# Reading a nanobody interface, swap by swap

The target is a 1-acyl-sn-glycerol-3-phosphate acyltransferase from Actinomycetes.

Target sequence: MPKLEKRRGPGHGEPMGPGWRFVWLVLYYPVSALFRLRYRHIDRLPKQGPVIVVVNHVSHVDPFLVSKFVLDAGRVPRFLAKESIFAVPAVGWGMRIMGHIPVRRGTTDARQSLAAATRALNEGKVIVLHPEGTVTRDPDGWPMAGKAGAARLAMLAPDVPVVPVAQWGVQEQVDLYHKKIKLFPRPKHVLSVGEPIDLGDFRGEEPTPRVLREITDVIMRRLRVDVAELRDRPAPDGELFHWTRAGESRGDVA

Starting nanobody, numbered sequentially along the chain: EVQLVESGGGLVQAGGSLRLFCAASGFTFSDYNFSWLRQAPGKRREWVALIFTKGWLFYADSVKDRFTISRDNAKNTVSLQMNSLKPEDTAIYFCARSGIDTDLSLGYGKIYWGQGTQVTVSS

Structure prediction before any mutation:
């Protein structure tokens, strides 16, 4: 069990230069001070080798909470994150130090982002995605229909385990859709690691739009089940919520 | 042209051991990852163990600490040492080859399968 004798920080197993002091100062310690994080089954996250982590998205601040969680598991997270975030001076520098991957919508940019992600996986790194693409628009906060990026990555790296991480809690106090930022008492947040998602039925398939949709739906339904466990209430049985151009499914808010 | 041939299966008593082998030909062995999968009667095929070119190992929880996957790049073989066998381990065991696609063409990893070898564990 204690294999941390040579660890250089919570993300042990990777060299940490002077720039990691910035990451500790502006991410790890502030998140630890401001939020009360609880973890379930954190040992299910592989301690070495490549991993694709798929996580539901409940708040604009949850990527910071997920980052602390992955660091506490002994790994370094690499998100596929909006390119615009990398343009913010101090934040962008920290994102690059951690090795996060910028993504832009568009065929050429999407291919370059996936190529960077597969290279990171080939180097034994952890790639983290929010398959929903944005903070969930489901009126009750359930995981919604996802984008194909996680499915594409899984098909490009069929040997890499796809590990679901369900999360819940912080959006009850920090919810930018409803202009709610309540940092006292310290917001509670729970993250739970599930067993790797079995995508064996799709191994060797062609990456048609249908196959990508099916894989994405398997991922999101698994996250929905795992979120239901965190919420201690039954998940919806029906189709995943779809948010698009005409998606005015927020009628009960108006 | 890609061929994967499993061997080493058979009948064994519970608590016993077997070693499976997968002979690979038709490609550059050292460039690819390999896995073992199994399919019990009436059940879906499930993965058992995985070995990467760089040596990372992954195991299903049901076989962890009992099974060991290894590769021999000089002999172009993958093996699975199975210890402390249980009747639940009875299945056809398949060897599979795959890899991570890192080029800009975004080609997708193709998985090749062997025909399998039967392992039967009697109580």

Nothing here has been measured: every structure and every effect on binding is a model's prediction.

## 1. K54→T and I111→V

The nanobody's K54, in CDR2, hydrogen-bonds to the backbone of target N122, while I111, in CDR3, rests against target R203.

The mutant ranks worse than the starting design, which remains the baseline. The model cannot place it reliably, so there are no new contacts to read. Both side chains get shorter and may fall short of their partners, but their effects cannot be separated.

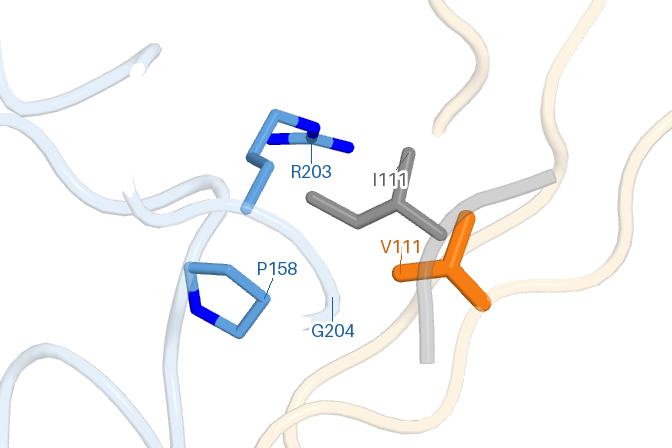
I111→V beside target P158, R203 and G204, with the old side chain gray, the new one orange and target residues blue. Dashes in these pictures mark polar contacts in a single prediction; some don't hold up in repeat predictions, and the text doesn't count them.

## 2. K54→N and D101→Y

K54, the partner of target N122, now becomes asparagine. In CDR3, D101 lies against target L156, their backbones joined by a hydrogen bond.

This pair comes out behind in the prediction, and its position on the target is uncertain. Asparagine, like threonine, may lack lysine's reach, or the bulky tyrosine may disturb the loop's backbone pairing.

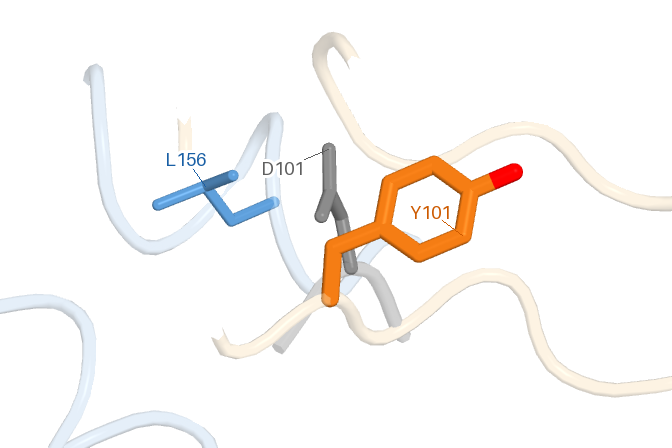
D101→Y next to target L156.

## 3. F52→Y and F58→N

Both phenylalanines belong to CDR2. F52 contacts target P50, D159 and V160, and F58 covers target P46, G49 and P161.

The mutant ranks about the same, and the baseline stays. Y52 keeps only target P50, while N58 merely grazes target P46 and Q48. The contacts do not explain why this thinner packing goes unpenalized.

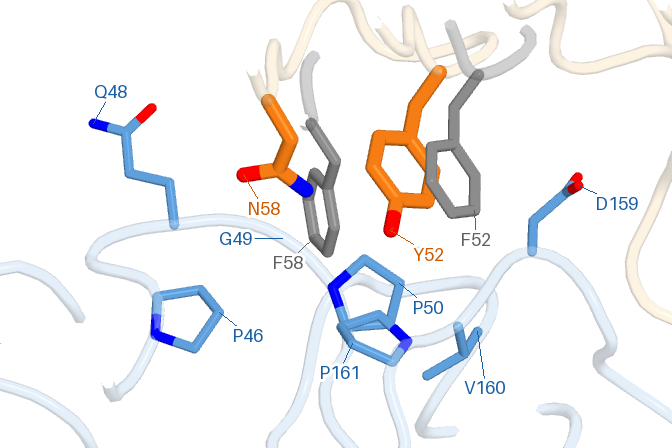
F52→Y and F58→N among target P46, G49, P50, D159, V160 and P161.

## 4. W56→Y

W56, in CDR2, spreads across target Q48, G49, P50, E123 and G124.

By the model, the tyrosine mutant is less likely to bind. No dependable arrangement emerges. Glycines leave backbone accessible to a flat ring, and tryptophan's broad surface probably spans this patch better than a smaller side chain can.

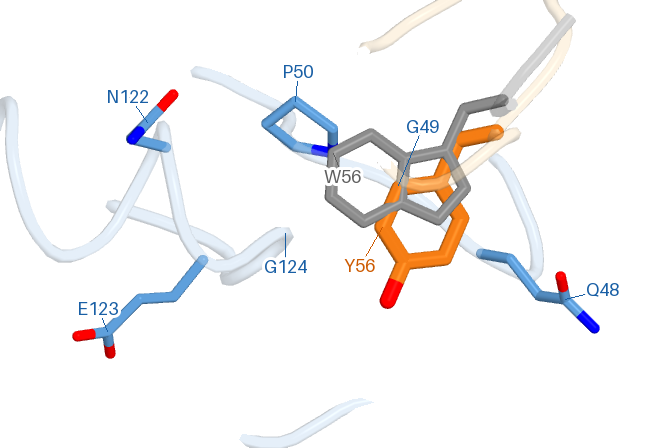
W56→Y with target Q48 to P50 and N122 to G124.

## 5. F52→Y

This swap, now on its own, adds a hydroxyl to the ring that sits against target P50, D159 and V160.

The mutant ranks worse, and the model is unsure where it docks. The hydroxyl may be awkward to fit here. Since the same swap is tolerated alongside F58→N, any such cost seems to depend on its neighbors.

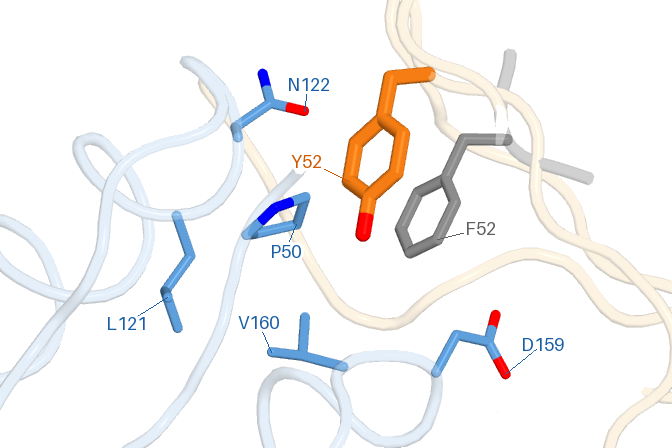
F52→Y near target P50, L121, N122, D159 and V160.

## 6. F52→Y and I111→V

The swap at F52, which meets target P50, D159 and V160, is combined with a trim of I111, the neighbor of target R203.

The combination comes out behind in the prediction and has no trustworthy placement. F52→Y alone already does this, so we learn only that valine does not rescue it.

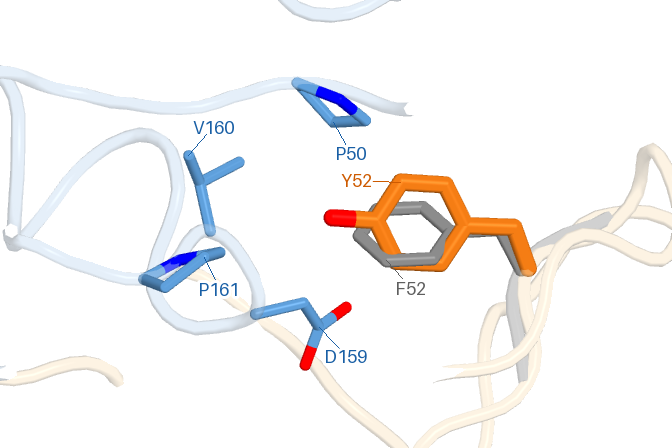
F52→Y overlaid on the baseline's pose, with target P50, D159, V160 and P161.

## 7. W56→T and D101→H

W56 bridges target Q48 to P50 and E123 to G124, while D101 pairs its backbone with that of target L156.

The model finds this mutant less likely to bind and cannot settle on a complex. Losing the broad ring is a plausible cause, consistent with W56→Y, though the histidine may contribute too.

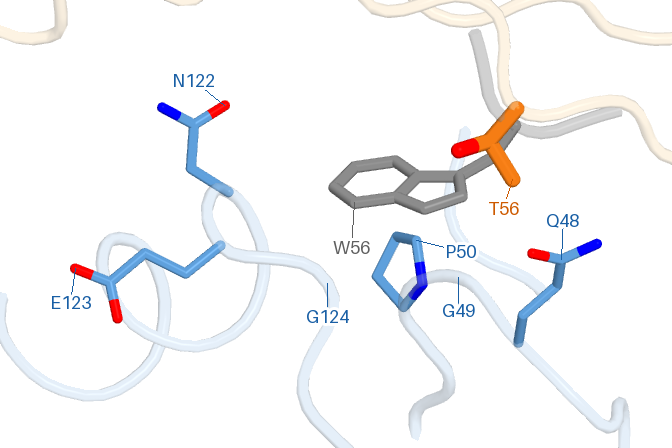
W56→T overlaid on the baseline's pose, with target Q48 to P50 and N122 to G124.

## 8. L50→Y and G99→K

L50, in CDR2, leans on target D159. G99, in CDR3, only brushes target L156, P158 and D159.

The mutant ranks far better and becomes the baseline, carrying both swaps forward. Y50 keeps the contact with D159 and reaches target R203, with packing and a hydrogen bond. K99 touches as lightly as the glycine does. In the nanobody's framework, W47 now meets target P196 and D198, although E46 also nears the like charge of D198.

Tyrosine's length and polar tip plausibly suit this charged patch better than leucine. Lysine could also help, by restricting the loop or complementing nearby negative charge, so the credit belongs to the pair.

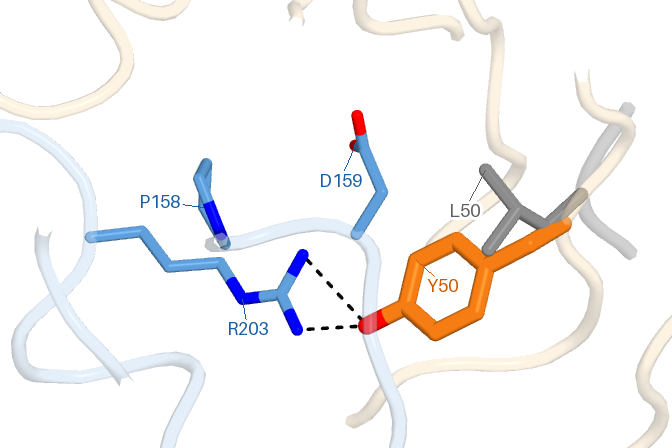
L50→Y with target P158, D159 and R203.

## 9. F58→E and S98→I

In the new baseline, F58 lies over target P46, G49, P50 and P161. S98, in CDR3, hydrogen-bonds to target D159.

The prediction puts this mutant far behind. E58 retains only target P46, and I98 presses against target P158 and D159 without the hydrogen bond. Elsewhere, Y50 loses its bond to target R203, and N33 and W47 lose their packing against target D159 and D198, respectively. Either swap could be costly: one brings a charge to nonpolar prolines, and the other replaces a carboxylate's polar partner with hydrocarbon.

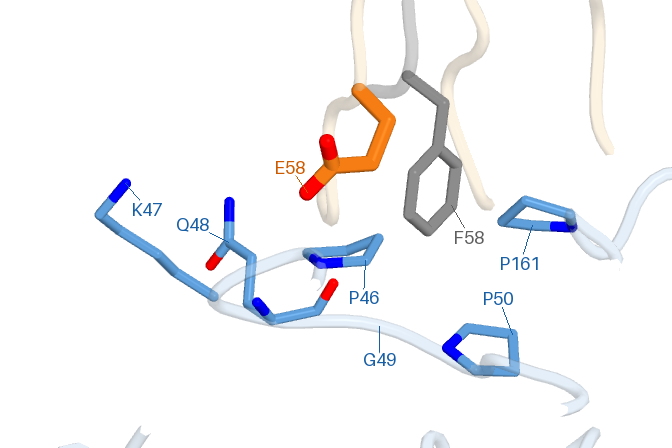
F58→E facing target P46 to P50 and P161.

## 10. N33→R

N33, in CDR1, sits against target D159 and hydrogen-bonds to it.

With arginine, the nanobody is far less likely to bind, by the model. R33 forms no salt bridge with D159 and bonds to target N122 instead. F52 also loses contact with target D159, and W47 with target D198. Arginine is probably too long for this spot: an opposite charge needs suitable geometry to form a pair.

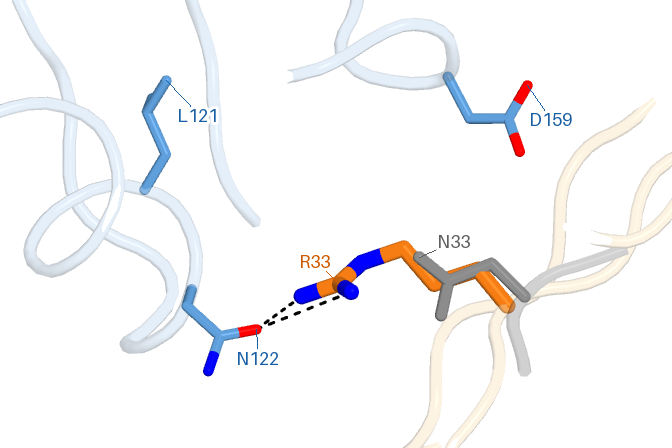
N33→R with target L121, N122 and D159.

## 11. K54→H and T102→S

K54 bonds to the backbone of target N122, and T102, in CDR3, nestles against T118, R119 and N122 on a target helix.

This mutant ranks worse. H54 only skims N122, S102 keeps just T118, and the nanobody's N33 loses its packing against target D159. The missing hydrogen bond and the reduced helix contact are both plausible causes.

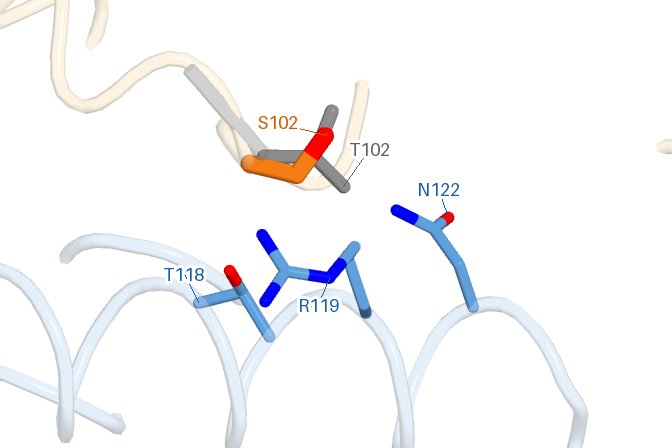
T102→S beside target T118, R119 and N122.

## 12. F58→Y

Here a hydroxyl is added to the ring covering target P46, G49, P50 and P161.

The mutant comes out about level in the prediction, so the baseline keeps F58. Y58 preserves the packing and adds hydrogen bonds to the backbone of target Q48, G49 and P50. These may only repay the cost of taking the polar groups out of water.

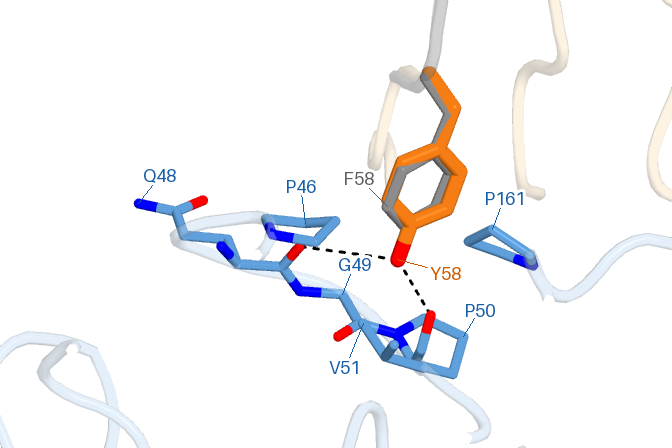
F58→Y with target P46, Q48, G49, P50 and P161.

## 13. T102→V

T102 touches target T118, R119 and N122. Valine has nearly the same shape, with a methyl in place of the hydroxyl.

The mutant comes out ahead in the prediction and becomes the baseline. V102 holds on to R119 and N122. Next door, the nanobody's D103 gains a backbone hydrogen bond with target T118, plus packing and a salt bridge with target R119. The nonpolar branch seems to let the loop settle differently against the helix, so the benefit may come largely through its neighbor.

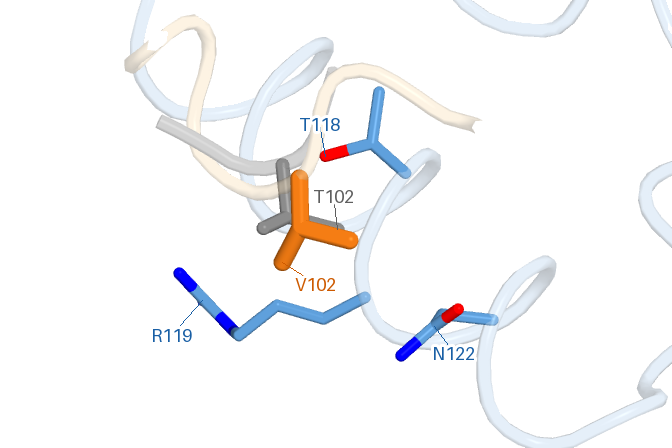
T102→V beside target T118, R119 and N122.

## 14. Y50→L and I100→W

In this baseline, Y50 contacts target D159 and hydrogen-bonds to the backbone of target P158. I100, in CDR3, tucks among target T118, L121, N122, A157 and V160.

The mutant ranks far worse. L50 still touches D159 but lacks the hydrogen bond. W100 keeps isoleucine's partners and adds D159, yet D101 loses its backbone bond and packing with target L156, and V102 loses target R119. Tryptophan may wedge CDR3 away from the surface, though giving up Y50 could account for part or all of the drop.

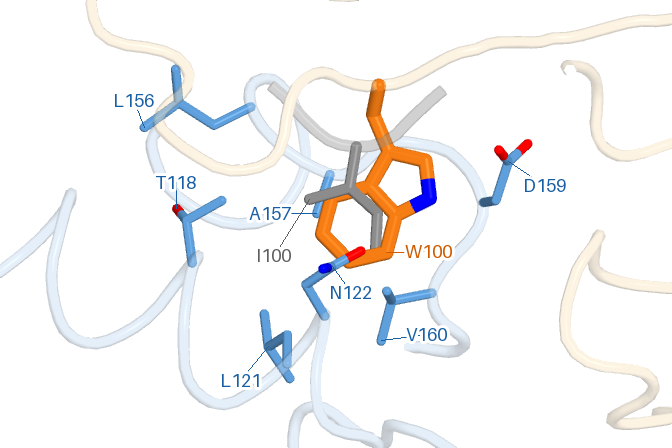
I100→W among target T118, L121, N122, L156, A157, D159 and V160.

## 15. N33→H

N33, still packed against target D159 and hydrogen-bonded to it, trades its amide for a ring.

By the model, this mutant is less likely to bind. H33 makes only glancing contact with D159, while the nanobody's L37 and W113 pick up target R203. As with arginine, a larger side chain seems unable to reproduce asparagine's bond, and the new contacts apparently do not compensate.

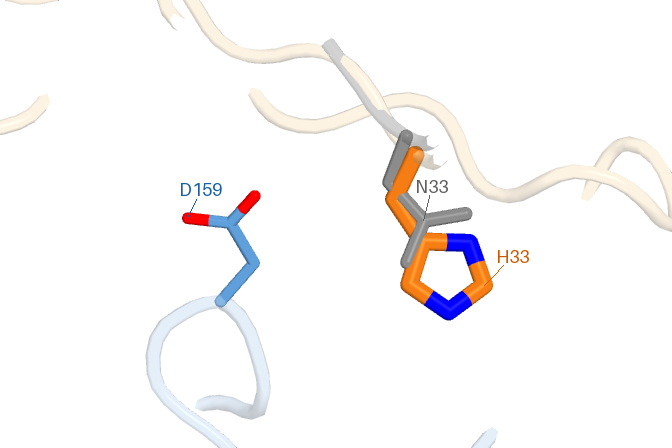
N33→H next to target D159.

## The final design and what the target favors

The best design is mutant 13, carrying L50→Y, G99→K and T102→V. It ranks far better than the start, and the model has moderate confidence in its interface.

Final sequence: EVQLVESGGGLVQAGGSLRLFCAASGFTFSDYNFSWLRQAPGKRREWVAYIFTKGWLFYADSVKDRFTISRDNAKNTVSLQMNSLKPEDTAIYFCARSKIDVDLSLGYGKIYWGQGTQVTVSS

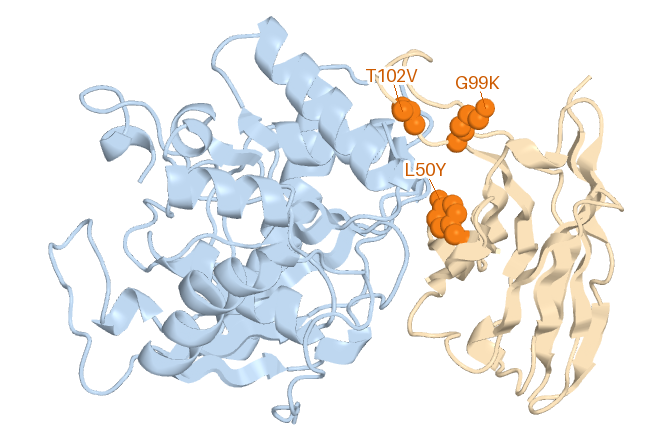
The whole final complex, with the target pale blue, the nanobody pale orange and side chains that differ from the start as orange spheres.

The predictions favor small hydrogen-bond donors, N33 and S98, around target D159. Over the target's proline and glycine loops, they favor the broad ring of W56 and phenylalanine at 52, while position 58 accepts either phenylalanine or tyrosine. The large predicted gain comes from Y50 and K99 together.

Along the target helix, the favored design uses compact, branched, nonpolar side chains, I100 and V102, with D101 paired to the backbone of target L156 and D103 bridging to target R119. It also retains K54 and I111, although these, like S98, I100 and D101, are varied only in double mutants.

The predictions argue against enlarging nanobody position 33, shrinking 56 or adding a hydroxyl to 52 alone. Less certainly, they discourage a negative charge at 58, a nonpolar side chain at 98 and extra bulk at 100.